The starting design was a nanobody of 121 residues, seated against the strands and neighbouring loops of the 6-Cys domain of P36, a sporozoite surface protein of Plasmodium falciparum.

Target sequence: FIKGCDYGNNKGKHQFLTNTLKQEENFLCEINANPGEVVGMNCINFEEYTTTTTINNKKKKHQNKNNKNNFDVIQLRPPHCFSNVSISMSFLRVVTMNVNNLLPEAKYYPEVYSFPKDKKFQKYSTISYLWIPENVPHDILFYCHCNFPQGKGIGLFNINKTVES

Starting nanobody: QLQLVESGGGLVQAGGSMRLSCAASGTISKYFMGWHRQAPGKQRELVARIGTSITHYDDSVKGRFTISRDNTKNTVYLQMNSLKVEDTAVYYCAALPFDSIVIGDEDDLYWGQGTQVTVSS

Structure prediction before any mutation:
Amino acid sequence: FIKGCDYGNNKGKHQFLTNTLKQEENFLCEINANPGEVVGMNCINFEEYTTTTTINNKKKKHQNKNNKNNFDVIQLRPPHCFSNVSISMSFLRVVTMNVNNLLPEAKYYPEVYSFPKDKKFQKYSTISYLWIPENVPHDILFYCHCNFPQGKGIGLFNINKTVES
Amino acid sequence: QLQLVESGGGLVQAGGSMRLSCAASGTISKYFMGWHRQAPGKQRELVARIGTSITHYDDSVKGRFTISRDNTKNTVYLQMNSLKVEDTAVYYCAALPFDSIVIGDEDDLYWGQGTQVTVSS
Repeated sequence: FIKGCDYGNNKGKHQFLTNTLKQEENFLCEINANPGEVVGMNCINFEEYTTTTTINNKKKKHQNKNNKNNFDVIQLRPPHCFSNVSISMSFLRVVTMNVNNLLPEAKYYPEVYSFPKDKKFQKYSTISYLWIPENVPHDILFYCHCNFPQGKGIGLFNINKTVES
Repeated sequence: QLQLVESGGGLVQAGGSMRLSCAASGTISKYFMGWHRQAPGKQRELVARIGTSITHYDDSVKGRFTISRDNTKNTVYLQMNSLKVEDTAVYYCAALPFDSIVIGDEDDLYWGQGTQVTVSS
């Protein structure tokens, strides 16, 4: 398993995230990770999207208008998480920054799912992974999130500093 | 709507210990909880915060202060050890709904009335 937050039902793609969360019951997923580990986050729920897109042609036209809201649900936030991440300063301020400012050697691995006939989703990160470097000089805390119709799913990532031995 | 009431402040000698409590009027299980402090002539600053279990501390208090929560009692604590004169401040309990952290809307942030902590040399 990869440490991470799965706010979606990603059939067969990323089932091995350590936390599977129900949107209506859980709004905070906390991940504690160490140098050298990989963390992940997923917003996409293929079942909700697939169910919506299988309605007849007339409802399919109206459903495409509603699919603007489904696009909002499947995007990782801030855009291109984990390349961009959020930090909270004293509860009062949310700052978005490039993860390389926190972890200069980190490697970010976005995945973008496109629906078979809609390439707009290729522009958005829906599932992402972050490799944490071996040298982490300070404890680091950042988050990303998913938007849902009933609220938001937060992935909060605490990266422990490197332990010297 | 959520009301927060701090207690446990007072006068303590440097090197001493003190435990602050924050009682909430309702369920806190879906809130970030935290402690902030404001020294005379300074702006209010974050001391510690806690989500469901993961904590964060200002560098000036790491290793000396411990934040904890008891959701069954709707209460948050700040254990303060090895107190220094510079820890003298009014300490405020704060609460933010988990999903409000991404918006930064101050209307969603709840504050207590504050409790004075004075550390004498």

Nothing was assayed; every structure and every effect on binding was predicted by a model. Numbering runs sequentially along each chain, not by an antibody scheme, and residues are the binder's unless marked as the target's.

In CDR2, T52, S53 and I54 hydrogen-bonded to target E30. F32, H36, R49, A94, L96 and L109 gathered around target F91, an aromatic loop residue. In CDR3, residues 101 to 103 lay across target Y143, H145, K152 and I154. Each trial mutated the incumbent, the best design up to that point.

Trial 1 made D99P, I101V and D105N in CDR3. D99 had touched target K152, I101 had met target S88, Y143 and I154, and D105 had no steady partner. Against the starting design, the variant was predicted to be better, and it became the incumbent. P99 added target N26, while V101 kept its packing against target Y143 but lost a backbone hydrogen bond to it. F32 now reached that ring too. The smaller valine may have made room, though no mutation was tested alone.

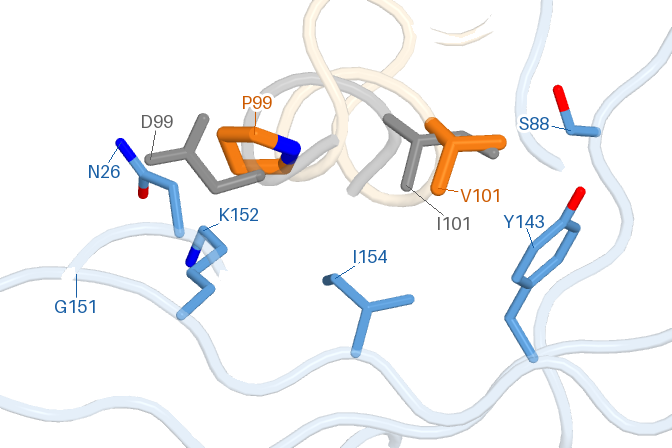
I101V and D99P near target N26, Y143 and K152, with old side chains gray, new ones orange and target residues blue. Throughout, dashed lines are the polar contacts of just the one model drawn; only those that persist from model to model count as bonds in the text.

Trial 2 combined F32M in CDR1 with L96W, P99F and V102Y. F32 and L96 had flanked target F91, P99 had touched target N26 and K152, and V102 had rested on target Y143, H145 and I154. Adding these mutations was expected to make binding far weaker, and they were dropped. The binder could not be placed reliably, so crowding by the new rings was only a guess at the cause.

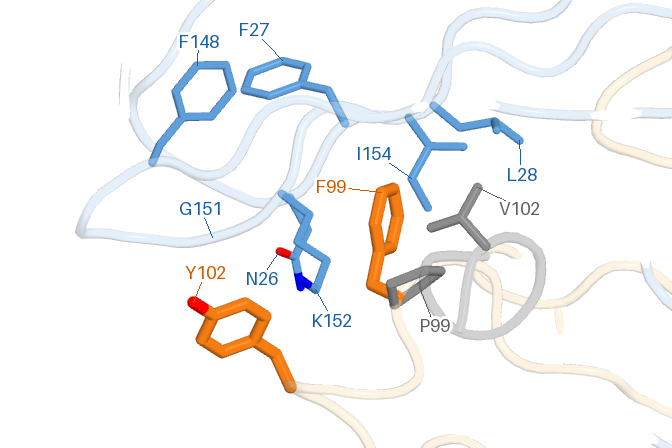
V102Y and P99F near target N26, K152 and I154, with the old binder laid onto the new pose.

Trial 3 made K30N, S53T, H56Q and P99D. K30 had grazed target residues 25 to 27, S53 had bonded to target E30, H56 had lacked a steady partner, and P99 had touched target N26 and K152. With these mutations the modelled interaction was reinforced, and all were carried forward. T53 preserved the hydrogen bonds, Q56 reached target L141, and H36 and R49 gained hydrogen bonds to target S90 and S88, respectively. The broader contact may have helped, and proline at 99 was evidently dispensable.

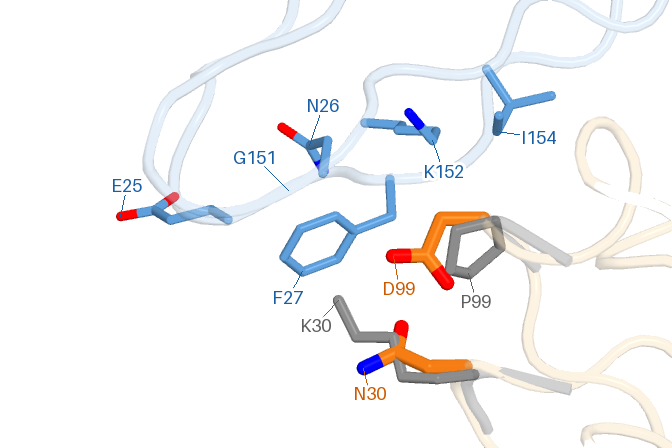
P99D and K30N beside target N26, F27 and K152.

Trial 4 introduced T55P in CDR2 and G104A and L109V in CDR3. T55 had made no lasting contact, G104 had brushed target residues 92 to 94, and L109 had leaned on target F91 and L92. The variant was predicted to be about equivalent to the incumbent, which stayed. A104 settled against the residues glycine had brushed, and V109 kept leucine's partners. Extra contact did not necessarily bring a gain.

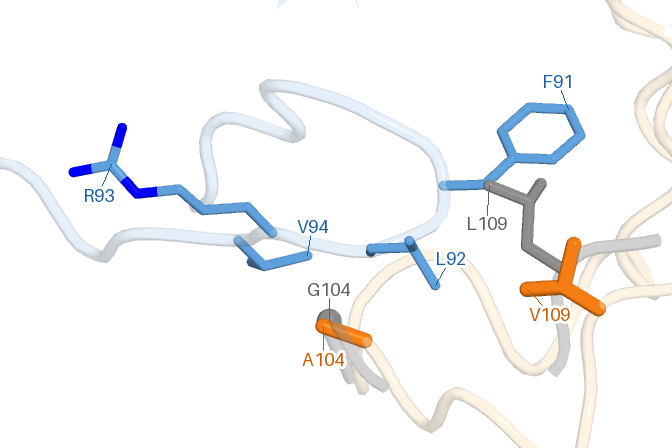
G104A and L109V along target F91, L92, R93 and V94.

Trial 5 paired T52V with I103F. T52 had hydrogen-bonded to target E30 through both backbone and side chain, and I103 had lain against target K152. The pair was expected to weaken binding and was not kept. V52 retained only the backbone bond, while F103 still met target K152 and V102 slipped off target Y143 and K152. Valine resembles threonine in shape but has no hydroxyl to offer a carboxylate, a plausible cost, although F103 may have contributed.

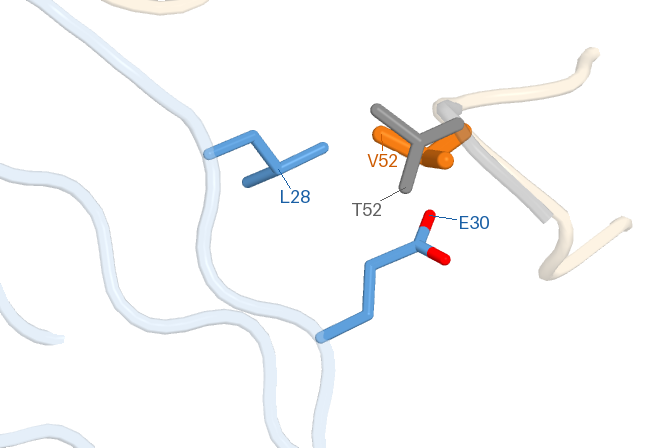
T52V beside target L28 and E30.

Trial 6 made T53Y, F98M and V102W. T53 had bonded to target E30, F98 had covered target F27 and L28, and V102 had sat among target Y143, H145, K152 and I154. The mutations severely undermined the computed interaction, so the incumbent stood. No trustworthy pose emerged to explain why. As in trial 2, a large aromatic had replaced V102, hinting at limited room there.

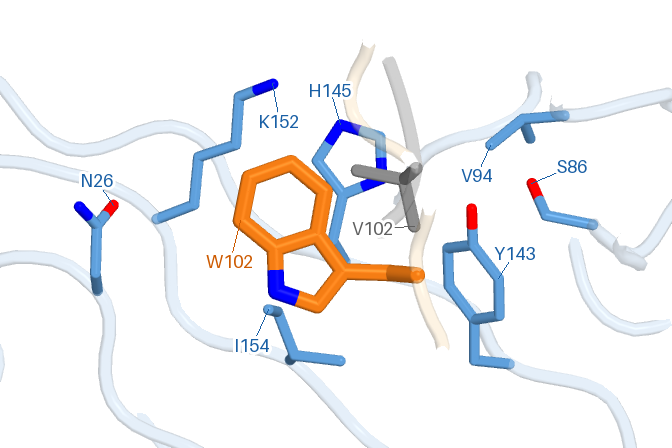
V102W among target Y143, H145, K152 and I154.

Trial 7 tried G51H, T52K and D99Y. G51 in CDR2 had skimmed target L28 and E30, T52 had bonded to that glutamate, and D99 had touched target K152. Compared with the incumbent, the variant was predicted to be far worse and was discarded. H51 reached target Y143 and L156, and F32 lost both, suggesting that histidine had intruded on its space. K52 bonded to the backbone of target L28 but, despite its charge, formed no salt bridge with target E30.

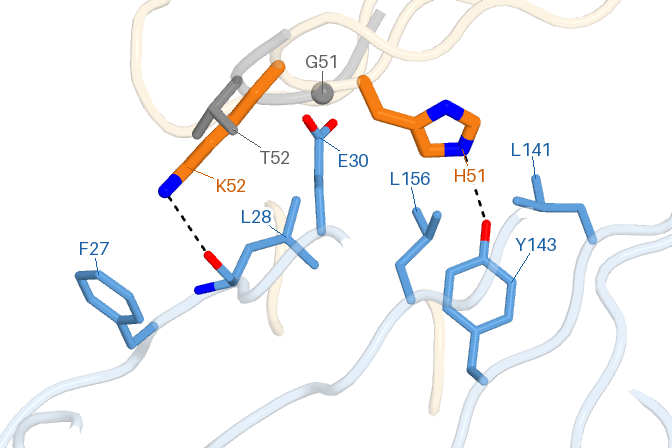
T52K and G51H near target L28, E30, Y143 and L156.

Trial 8 joined F32V to the reversions T53S and V101I. F32 had spanned target L28, F91, Y143 and L156, T53 had bonded to target E30, and V101 had touched target Y143 and I154. Adding this set was expected to loosen binding greatly, and it was set aside. S53 and I101 kept their predecessors' partners, whereas V32 reached only target F91. The lost ring was the likeliest cause, since valine is too short to bridge that hydrophobic patch.

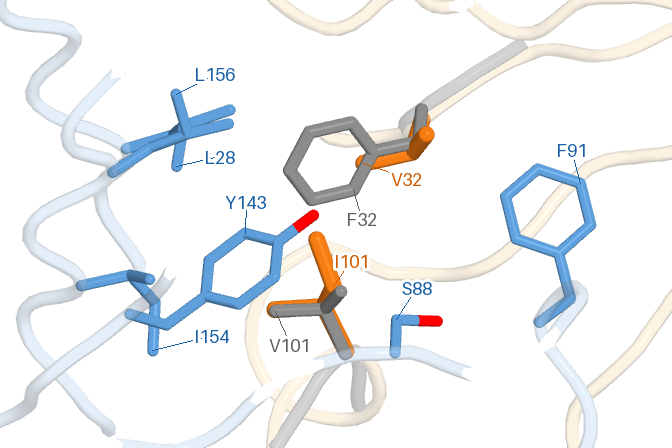
F32V and V101I with target L28, F91, Y143 and L156.

Trial 9 made I103D and G104A in CDR3. I103 had rested on target K152, and G104 had lightly touched target residues 92 to 94. Owing to the pair, the modelled interaction was slightly reinforced, and the variant became the incumbent. D103 formed a salt bridge with target K152, while A104 only grazed target F91 and L92. Pairing opposite charges may explain the small gain, but the mutations were not separated.

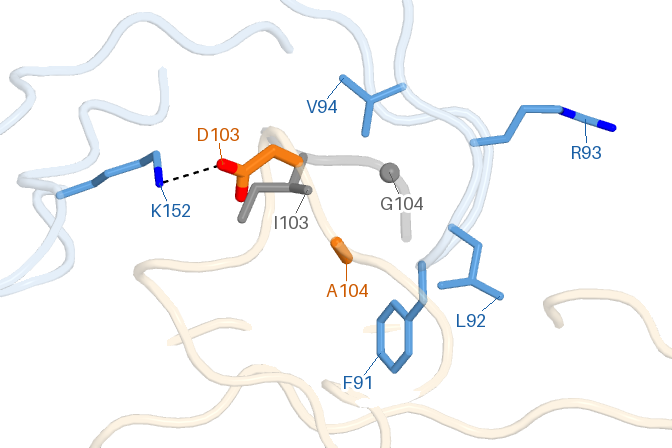
I103D and G104A near target F91, L92 and K152.

Trial 10 combined N30G, T55P, A104P and L109V. N30 had touched target F27, T55 had no steady partner, and target F91 and L92 had met A104 lightly and L109 more fully. The prediction put the variant level with the incumbent, which was retained. G30 lost its contact, while P104 lay against target F91, L92 and V94. Either these positions were tolerant or small gains and losses cancelled.

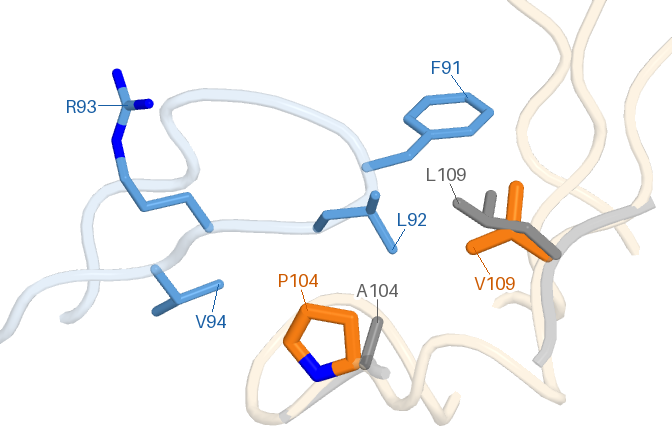
A104P and L109V beside target F91, L92 and V94.

Trial 11 made N30L, G51L, D99R and E106I. N30 had met target F27, G51 had skimmed target L28 and E30, D99 had touched target F27 and K152, and E106 had leaned on target L92. These additions were expected to make binding much weaker and were rejected. L51 pressed against target L141 and L156, and F32 again lost target Y143 and L156. This echoed trial 7, implicating bulk at 51. Both trials also replaced D99 and lost its contact with target K152, however, so the cause remained uncertain.

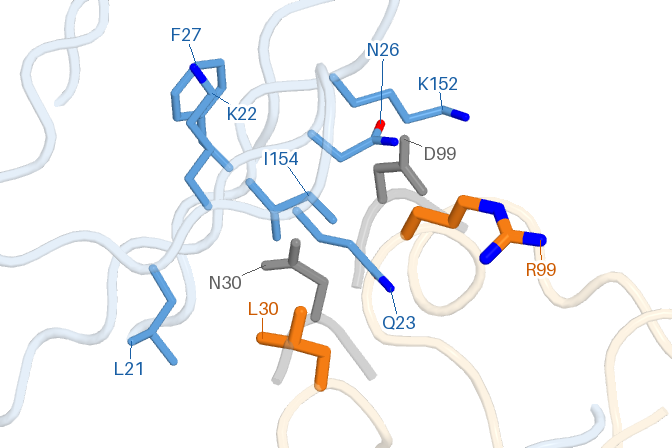
D99R and N30L near target Q23, N26, F27 and K152.

Trial 12 paired N30Y with Q56I, at positions that had touched target F27 and L141, respectively. The computed interaction was essentially undisturbed, and the incumbent remained. Y30 merely brushed target E25, while I56 stayed on target L141, suggesting that this contact needed no amide. F32 lost target Y143 and R49 its bond to target S88, without evident net cost.

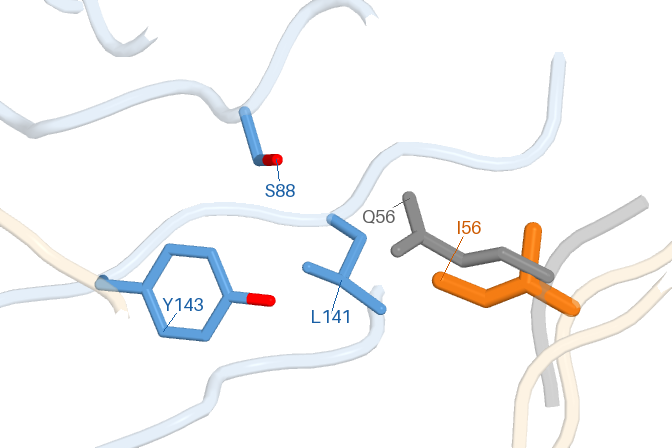
Q56I beside target S88, L141 and Y143.

Trial 13 made D103T and L109V. D103 had formed the salt bridge with target K152, and L109 had covered target F91 and L92. Set against the incumbent, the variant was predicted to be about equal and was not adopted. T103 still touched the lysine, and V109 again kept leucine's partners. The salt bridge was probably worth little, or was offset by new bonds from H36 and R49 to the target backbone.

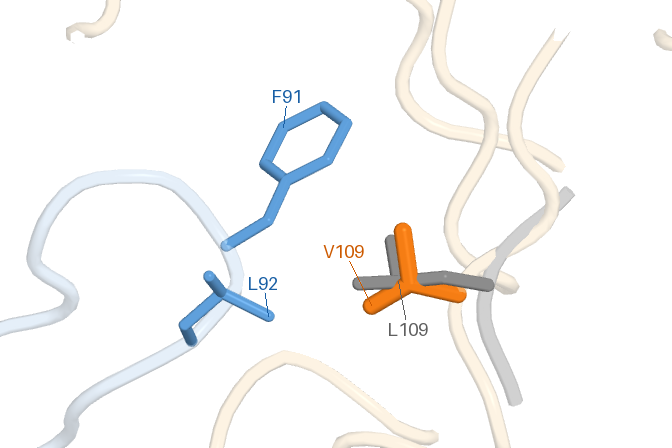
L109V against target F91 and L92.

Trial 14 introduced M33G, Q56W, F98Y and V101N. M33 in CDR1 had grazed target F91, Q56 had met target L141, F98 had covered target F27 and L28, and V101 had touched target Y143 and I154. Adding them was expected to weaken binding, and none was kept. W56 and Y98 held the same partners, but N101 lost target I154 and F32 lost target Y143 and L156. A polar amide may have suited this hydrophobic surface poorly, or glycine at 33 may have loosened the support for F32.

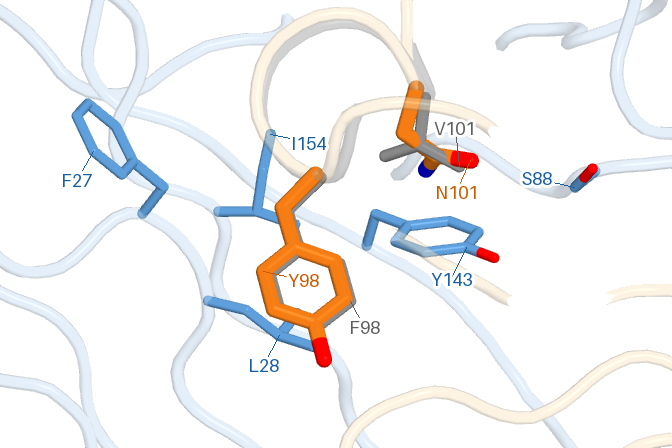
F98Y and V101N near target F27, L28, Y143 and I154.

Trial 15 made Q56H, F98W and D103T. Q56 had touched target L141, F98 had lain on target F27 and L28, and D103 had paired with target K152. Due to these mutations, the predicted interaction was undermined, and the incumbent held. H56 gained a hydrogen bond to target N158 and W98 added target N26, but the salt bridge vanished and N30 and D99 lost target F27. Since D103T had been tolerated in trial 13, suspicion fell more on the larger ring at 98 or the return of histidine at 56.

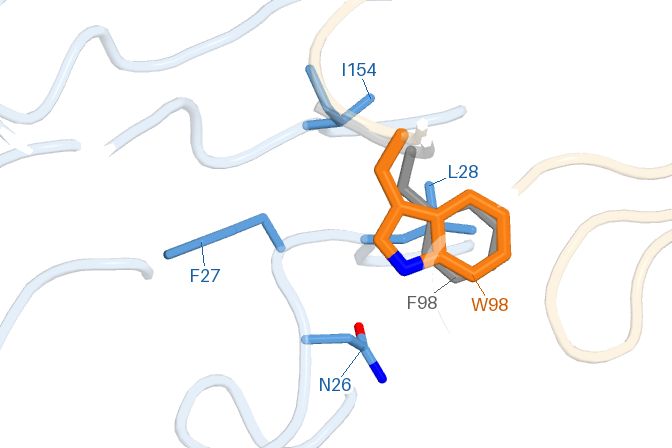
F98W beside target N26, F27 and L28.

The best design overall came from trial 9 and carried K30N, S53T, H56Q, I101V, I103D, G104A and D105N. It was predicted to be far better than the start, with a confidently modelled interface.

Final nanobody: QLQLVESGGGLVQAGGSMRLSCAASGTISNYFMGWHRQAPGKQRELVARIGTTITQYDDSVKGRFTISRDNTKNTVYLQMNSLKVEDTAVYYCAALPFDSVVDANEDDLYWGQGTQVTVSS

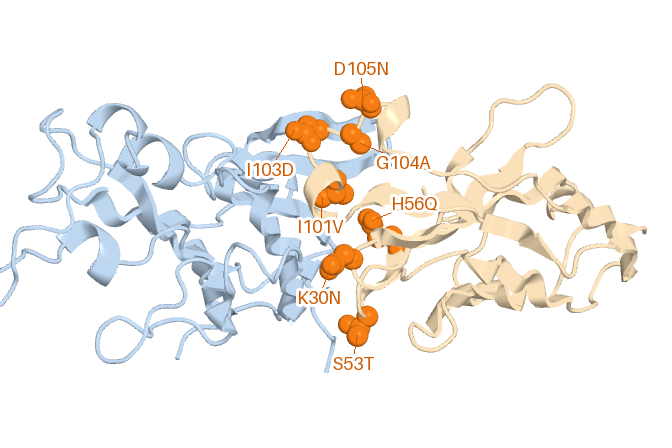
The whole final complex, with the target pale blue, the binder pale orange and the side chains that differ from the start as orange spheres.

Taken together, the predictions favored an aromatic ring at binder position 32, spanning target L28, F91, Y143 and L156, with L96 and an aliphatic residue at 109 helping to enclose target F91. They favored small hydroxyl side chains at 52 and 53 for target E30, phenylalanine at 98 for target F27 and L28, and compact hydrophobic residues at 101 and 102 for target Y143 and I154. Aspartates at 99 and 103 suited target K152, though neither appeared essential, and positions 30, 55 and 104 tolerated variety. The changes to avoid, each seen only alongside other mutations, were bulk in place of G51, large aromatics at 102, a polar residue at 101, replacement of F98, and loss of the T52 hydroxyl or the F32 ring.